The surface this antibody covers on its target, a MoaD/ThiS family protein from Bacillaceae, is made mostly of strands and loops, with a bit of helix at one edge. It mixes aromatic and aliphatic side chains with polar and charged ones.

The target sequence is: MANYLKQENQLIVWPVLKEVTENDLFQGSIGLRARYDMTNKELLGSCLDAWKADKEKNYRLFLIRADGQVEISLNGTVKEAGIRNGDYLEIVVA

The starting antibody Fv is: VH: QVQLVQSGAEVKKPGASVKVSCKAFGYTFTHYPIHWVRQAPGQGLEWVGWIYPYNGYARYAQKFQGRVTMTRDTSISTAYMELSRLRSDDTAVYYCAREALIRFKFTASWGQGTMVTVSS VL: DIQMTQSPSSVSASVGDRVTIACQASQYILNVLNWYQQRPGKAPQLLIYKATSLASGVPSRFSGSGSGTDFTLTINSLQPEDFATYYCQQLVELPLTFGGGTKLEIK

Computed backbone of the complex, before any changes:
């Protein structure tokens, strides 16, 4: 399958792992490539791998925008959650 | 007022190693990656690698894999880059940088650079 | 690895001119691209982030545009302090590669 068709299923997000910051959002210097068709649980796993975070902990995932935040269900897909290219995601230990 | 202060210039012979330090001020050192970027005389910028000071996790560009080691000492807010088996084409200014996206704004602070000269 | 190709490699211009510098990524990077200015003998300084957003303190004569793979830095009404080398950098995947640079010289 041609690469350009896969690009339409791809997005880049900016994950933040709250555990490593006290009162401020930690932001890495890189975006994370993801797919609209992956589950939010798979997305969370990819984000945790980026920092080698402890995958045995329970985490919650939030979509962060200038006007507020929304908790993302881990059972749905990235597309279904309304996560878009360039979105900021916050990951918090449950 | 984030500031990164690097160690002084080094002159080395081929086959030696060099260890450059980068001391951080004005922010919580463990919260952000430190990048290392080099620039040979008259040439462009080349990313060497990064270290995440919280856990010491480091990633290197493939061409430096096996010759570069990035470490840190969190007690003195200092990152280190060690490059071994030096060659003349390792002659460059080596920069450390903290690049971070904080509250939707990207910020970047660069050290002053450390000239490493490799000559016989 | 994502390759970043800048063009031109150098440009001669006069104070007051408008200059455009191009940067192309070998893969889709959305807008995850920074522009840096490096004056001779100095460390690079952040100019533009996320392709179009000006860093703090950067004059409005600088602007960035583009998304996906093709990006442009524009300098309107060049000033003497703008004669420097400019680099793009992608921040999507390690290694965080730079373009080859564009040297802007006084005509």
């Amino acid at each position: 399958m041609a690469n350009y068709l896969k690009q339409e299923n791809q997005l880049i997000v900016w994950p933040v792992l709250k555990e490593v910051t006290e009162n401020d959002l930690f932001q890495g210097s890189i975006g994370l490539r993801a797919r609209y068709d992956m589950t939010n649980k798979e997305l969370l796993g990819s984000c945790l791998d980026a920092w080698k975070a402890d995958k045995e902990k329970n985490y919650r995932l939030f979509l962060i925008r200038a006007d507020g935040q929304v908790e993302i269900s881990l059972n749905g897909t990235v597309k279904e959650a309304g996560i878009r290219n360039g979105d900021y995601l916050e990951i918090v230990v449950a | 007022q984030v500031q990164l202060v690097q160690s002084g210039a080094e002159v080395k012979k081929p086959g030696a190693s060099v260890k450059v330090s980068c001391k951080a001020f004005g922010y919580t050192f463990t919260h952000y990656p430190i990048h290392w970027v080099r620039q040979a005389p008259g040439q462009g910028l080349e990313w060497v690698g990064w270290i995440y000071p919280y856990n010491g996790y480091a990633r290197y560009a493939q061409k430096f894999q096996g010759r570069v080691t990035m470490t840190r000492d969190t007690s003195i807010s200092t990152a280190y880059m060690e490059l071994s088996r030096l060659r003349s084409d390792d002659t460059a200014v080596y920069y450390c940088a903290r690049e971070a996206l904080i509250r939707f704004k990207f910020t970047a602070s660069w050290g002053q650079g450390t000239m490493v000269t490799v000559s016989s | 690895d994502i390759q970043m190709t800048q063009s031109p490699s150098s440009v001669s211009a006069s104070v007051g001119d408008r200059v455009t510098i191009a940067c192309q990524a070998s893969q889709y990077i959305l807008n995850v691209l920074n522009w840096y200015q490096q004056r001779p003998g100095k460390a690079p300084q952040l100019l533009i982030y996320k392709a179009t957003s000006l860093a703090s303190g950067v004059p409005s004569r600088f602007s960035g545009s583009g998304s996906g793979t093709d990006f442009t830095l524009t300098i309107n009404s060049l000033q003497p302090e703008d004669f420097a080398t400019y680099y793009c950098q992608q921040l999507v995947e390690l290694p965080l590669t730079f373009g080859g640079g564009t040297k802007l010289e006084i005509k």

All structures here are computed, and every effect on binding is a judgment drawn from how a prediction model rates the interface, with nothing measured. Binder residues carry H: or L: for the heavy or light chain, target residues have no prefix, and numbering runs sequentially along each chain. Each mutant is made from, and compared with, the current lead, which at first is the starting design.

The first mutant changes L:Gln27 to Trp and L:Tyr28 to Gln in CDR-L1. The glutamine only grazes Arg33, while the tyrosine hydrogen bonds to Asn85 and, through its backbone, to Arg33. The pair is predicted to be harmless but no improvement, and is not kept. L:Trp27 lies against Arg33, and L:Gln28 keeps the backbone bond while losing the one to Asn85. The gain and loss may cancel, or both may be minor.

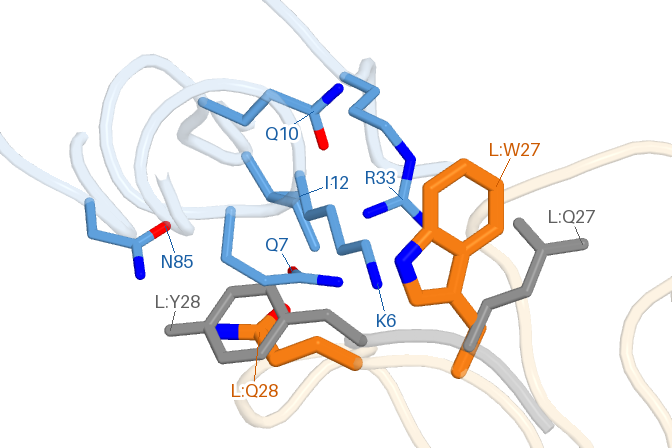
L:Gln27 to Trp and L:Tyr28 to Gln near Arg33 and Asn85, with old side chains in gray, new ones in orange and target residues in blue. Here and below, any dashes link polar atoms that lie close in one sampled model; the text counts only contacts that most of the models share.

Next come H:Glu99 to Asp and H:Leu101 to Asp in CDR-H3, with L:Glu93 to Arg in CDR-L3. H:Glu99 brushes Ser29, H:Leu101 rests against Trp14, Gln27 and Tyr88, and L:Glu93 forms a salt bridge with Arg33. This mutant is predicted to be very harmful. It cannot be placed reliably on the target, so the reasons must be inferred from the old contacts. Aspartate would bring a charge between aromatic rings, and arginine would turn an attraction into a repulsion.

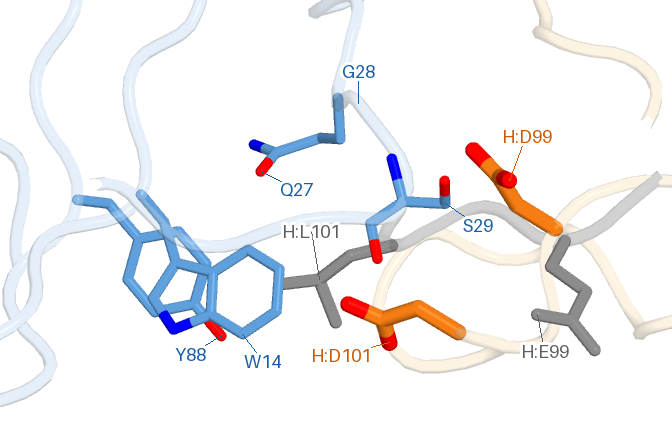
H:Leu101 to Asp and H:Glu99 to Asp, overlaid on the earlier pose beside Trp14, Gln27, Ser29 and Tyr88.

L:Leu30 to Ala shortens a CDR-L1 side chain that touches Ile12 and Asn85. The substitution is predicted to be neutral, and leucine stays. Alanine still reaches both residues. Elsewhere, L:Lys50 gains a hydrogen bond to the Gly86 backbone and L:Leu91 loses contact with Ser29, among other shifts. Leucine's extra bulk seems dispensable here.

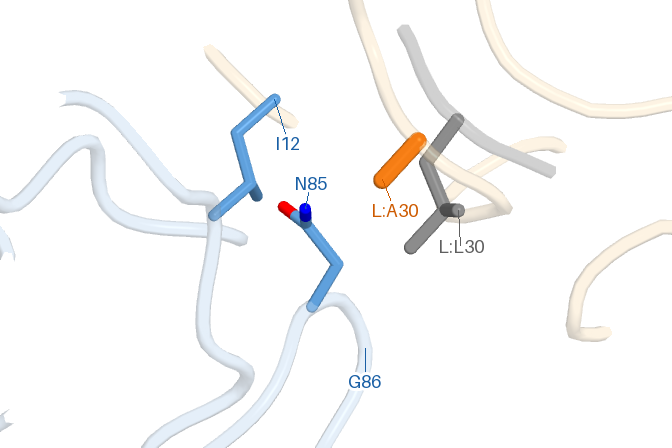
L:Leu30 to Ala beside Ile12, Asn85 and Gly86.

Another mutant pairs L:Leu30 to Lys, at that same spot by Ile12 and Asn85, with L:Val32 to Ala, where the valine leans on Trp14. Together they are predicted to be harmful, and no dependable binding pose emerges. Alanine may leave Trp14 poorly covered, or lysine's charge may sit badly beside Ile12, but the two effects cannot be separated.

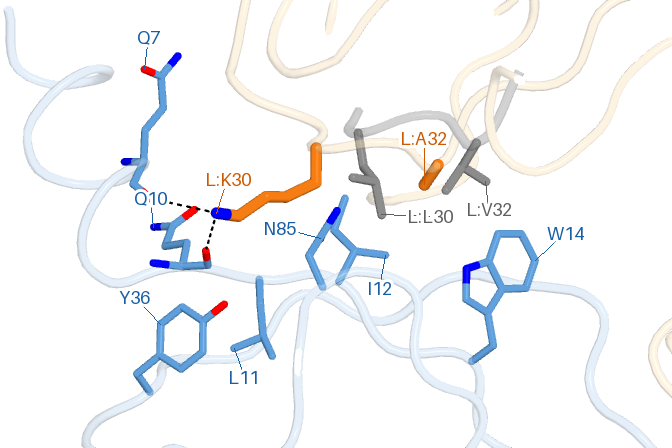
L:Leu30 to Lys and L:Val32 to Ala near Ile12, Trp14 and Asn85.

H:Lys105 to Glu reverses the charge of a CDR-H3 residue that has no lasting contact with the target. It is predicted to make little difference and is not carried forward. The glutamate finds no steady partner either, although its neighbor H:Phe104 now touches Arg65. Charge probably matters little at a position that stays clear of the target.

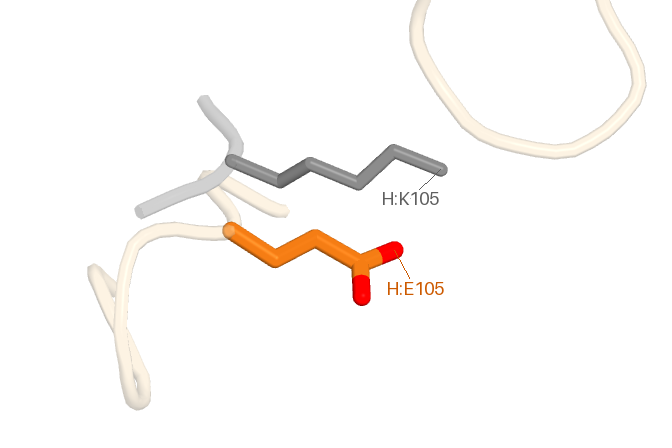
H:Lys105 to Glu, with no target residue near enough to draw.

Back in CDR-L1, L:Tyr28 to Phe accompanies L:Leu30 to Ile. The tyrosine bonds to Asn85 and Arg33, and the leucine sits against Ile12 and Asn85. The prediction is that the pair is harmful, and the antibody's placement becomes uncertain. Losing the tyrosine hydroxyl is an incomplete explanation, since glutamine also gave up the Asn85 bond in a neutral mutant. Isoleucine, which branches close to the backbone, may fit the loop poorly, but the contacts do not settle it.

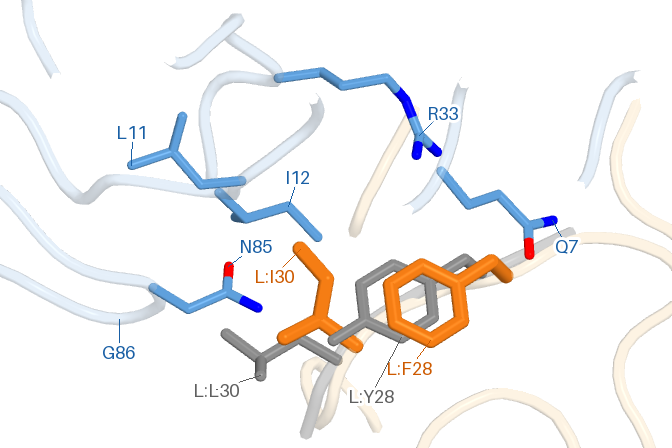
L:Tyr28 to Phe and L:Leu30 to Ile, overlaid on the earlier pose near Ile12, Arg33 and Asn85.

H:Phe104 to Ile is then combined with L:Gln27 to Trp. The phenylalanine lies against Ile64 and Tyr88, and the glutamine is just within reach of Arg33. This combination is predicted to be harmless, without a gain, so the current lead stands. Isoleucine keeps Tyr88 but loses Ile64, while the tryptophan meets Asn3 and Arg33 and the L:Ser26 backbone bonds to Asn3. The new light-chain contacts may offset the smaller side chain in CDR-H3.

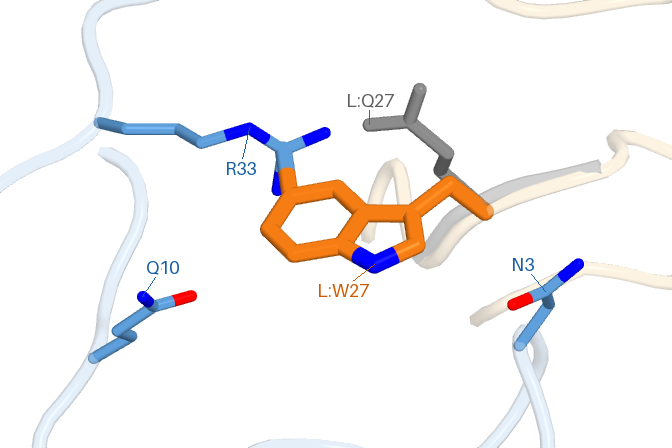
L:Gln27 to Trp beside Asn3, Gln10 and Arg33.

The next mutant carries H:Tyr52 to Phe in CDR-H2 and H:Glu99 to Asn. The tyrosine contacts Phe26, and the glutamate skims Ser29. The two are predicted to be helpful, and this mutant becomes the current lead. Both new residues keep much the same contacts, so the visible changes lie elsewhere. H:His31 gains a backbone-to-backbone hydrogen bond with Gln27 and touches Asp24, and H:Tyr32 meets Gln27, while L:Leu91 lets go of Ser29. Shedding a hydroxyl and a charge may let CDR-H1 settle against this target loop, though neither substitution can be credited alone.

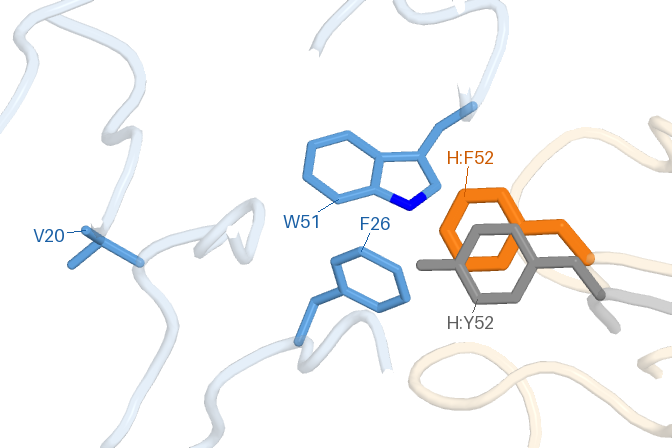
H:Tyr52 to Phe among Val20, Phe26 and Trp51.

On that background come H:Tyr57 to Arg, L:Leu30 to Asn and L:Val32 to Trp. The tyrosine rests on Trp51 and Lys52, the leucine on Ile12 and Asn85, and the valine on Trp14. The set is predicted to be strongly harmful, leaving no trustworthy pose. Arginine could be repelled by Lys52, asparagine is a polar neighbor for Ile12, and tryptophan may be too large for its site.

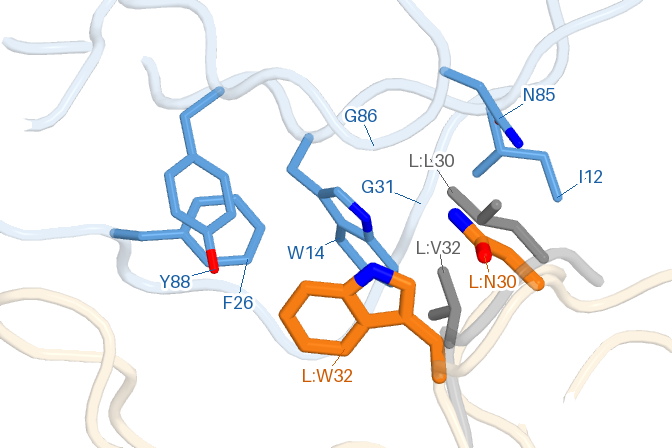
L:Val32 to Trp and L:Leu30 to Asn near Ile12, Trp14, Gly31 and Asn85.

L:Val32 to Phe changes only the valine that touches Trp14. It is predicted to be helpful and joins the current lead. The ring spreads across Ile12, Val13, Trp14 and Gly31, while L:Leu30 gives up Ile12 and L:Thr69 loses Tyr4. A flat, nonpolar ring probably covers this hydrophobic stretch of strand more fully than valine can, with the side-chain-free Gly31 leaving it room.

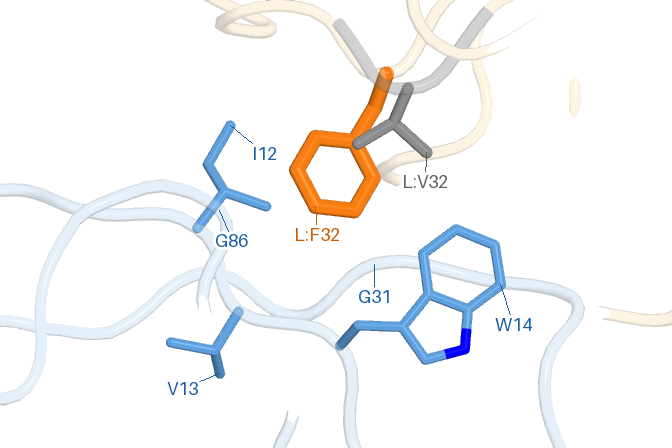
L:Val32 to Phe beside Ile12, Val13, Trp14 and Gly31.

H:Thr30 to Glu, L:Tyr28 to Arg and L:Phe32 to Ser are tried together. The threonine has no stable target contact, the tyrosine touches Ile12 and bonds to Arg33 and Asn85, and the phenylalanine covers the patch around Trp14. This mutant is predicted to be very harmful, and its position on the target is unresolved. Serine would probably uncover the hydrophobic patch, and arginine would bring a positive charge near Arg33. Each substitution's share is unknown.

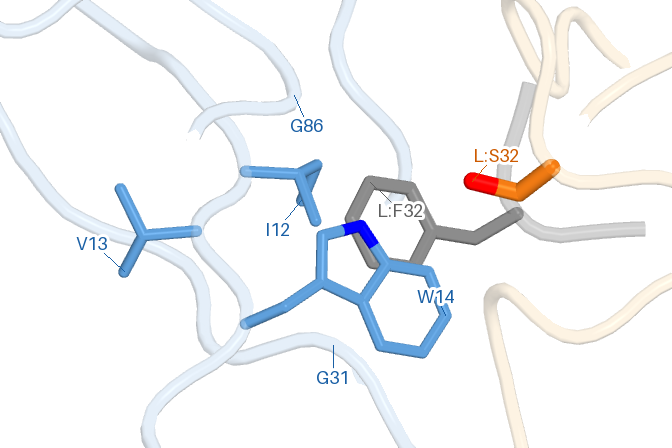
L:Phe32 to Ser beside Ile12, Val13, Trp14 and Gly31.

In CDR-L3, L:Val92 to Leu lengthens a side chain that sits against Ile12 and Arg33. The change is predicted to be harmful. Leucine keeps those partners and adds Gly31, but L:Phe32 loses its contact with Val13. The two binder residues likely compete for space, so a gain for one disturbs the other.

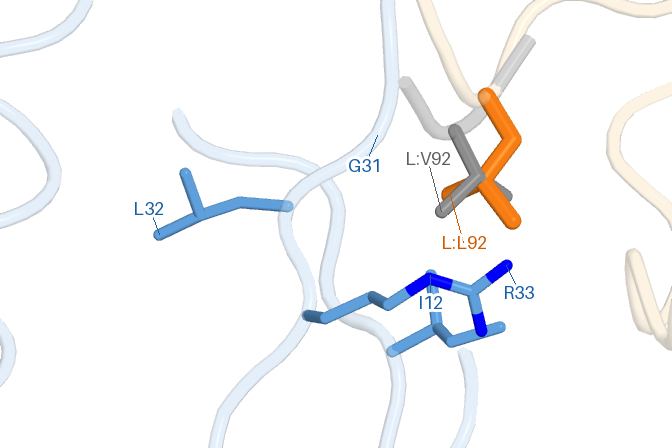
L:Val92 to Leu near Ile12, Gly31 and Arg33.

L:Glu93 to Arg now appears alone, at a position where the glutamate of the current lead only lightly touches Arg33. Harmful is the prediction for this substitution. The new arginine lies close to Arg33, which points to repulsion between like charges. Even a residue with little direct contact can be constrained by the charge of its neighbor.

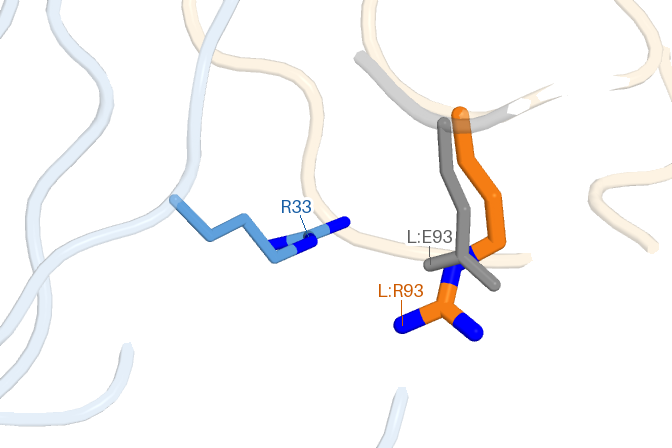
L:Glu93 to Arg next to Arg33.

L:Phe32 to Trp enlarges the ring that spans Ile12, Val13, Trp14 and Gly31. It is predicted to be harmful, so phenylalanine stays. Tryptophan retains only Trp14, and H:Phe106 loses its own contact with that residue. The larger ring apparently cannot lie in the same place, and it ends up touching less of the target.

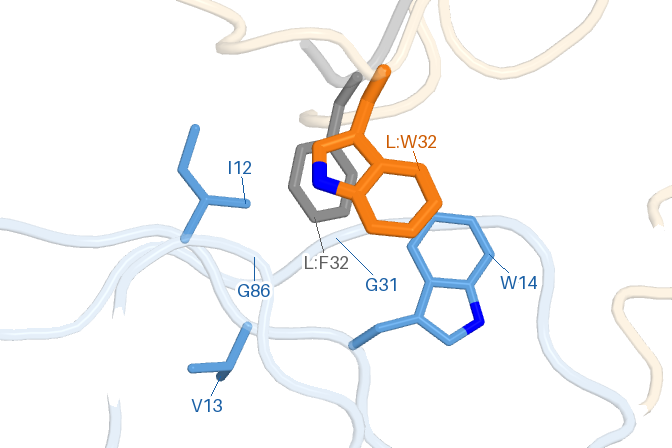
L:Phe32 to Trp beside Ile12, Val13, Trp14 and Gly31.

A heavy-chain mutant combines H:Tyr32 to Leu, H:Leu101 to Tyr and H:Phe106 to Tyr. In the current lead, H:Tyr32 grazes Phe26, H:Leu101 contacts Trp14 and Tyr88, and H:Phe106 touches Trp14. The trio is predicted to be helpful and is kept. H:Leu32 settles against Gln27, and both new tyrosines keep their predecessors' partners. H:Arg103 gains contact with Ile64 and a backbone hydrogen bond to Tyr88, although it also approaches the like-charged Lys18. More aromatic surface around Trp14 and Tyr88 may seat CDR-H3 better, but the benefit can be assigned only to the group.

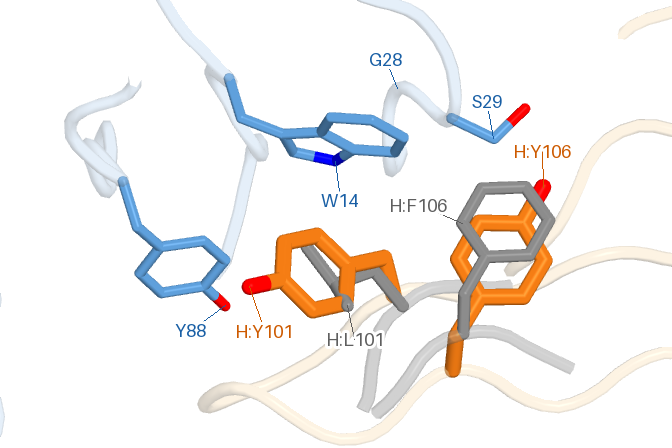
H:Leu101 to Tyr and H:Phe106 to Tyr near Trp14, Ser29 and Tyr88.

That mutant is the best design overall. It carries H:Tyr32 to Leu, H:Tyr52 to Phe, H:Glu99 to Asn, H:Leu101 to Tyr, H:Phe106 to Tyr and L:Val32 to Phe. It is predicted to be far better than the start, with moderate confidence in the modelled interface.

Its sequence is: VH: QVQLVQSGAEVKKPGASVKVSCKAFGYTFTHLPIHWVRQAPGQGLEWVGWIFPYNGYARYAQKFQGRVTMTRDTSISTAYMELSRLRSDDTAVYYCARNAYIRFKYTASWGQGTMVTVSS VL: DIQMTQSPSSVSASVGDRVTIACQASQYILNFLNWYQQRPGKAPQLLIYKATSLASGVPSRFSGSGSGTDFTLTINSLQPEDFATYYCQQLVELPLTFGGGTKLEIK

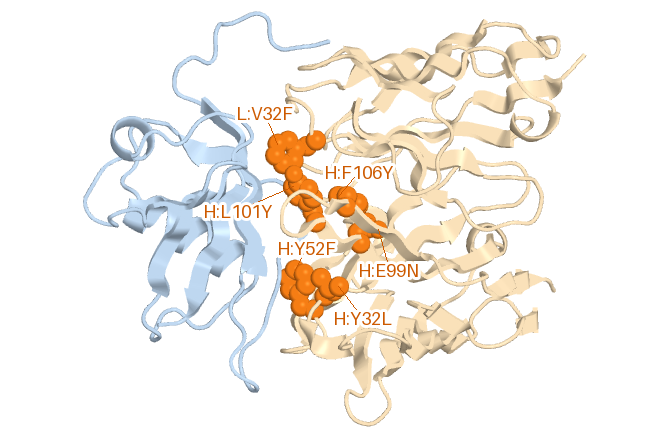
The final complex, with the target in pale blue, the binder in pale orange and side chains that differ from the start as orange spheres.

Against this target, the predictions favor well-fitted cover for the hydrophobic surface of Ile12, Trp14 and Tyr88. The clearest preference is for phenylalanine at L:32, which does better than either valine or tryptophan. Beside it, L:92 is better as valine than as leucine. Tyrosines at H:101 and H:106 complete the cover, though their support comes jointly with leucine at H:32. Along the loop from Phe26 to Ser29, the predictions favor phenylalanine at H:52 together with an uncharged asparagine at H:99, in a pose where the H:His31 backbone bonds to Gln27.

The predictions argue against positive charge near Arg33, where L:93 is better left as glutamate. Less directly, since the evidence comes from combined substitutions, they discourage a small side chain at L:32, an acid at H:101 and arginine at H:57. There is some freedom at L:27, H:104 and H:105, and L:30 accepts alanine, but none of those changes brings a predicted gain. The favored binder has aromatic rings sized to the space around Trp14, with neighbors that leave them room.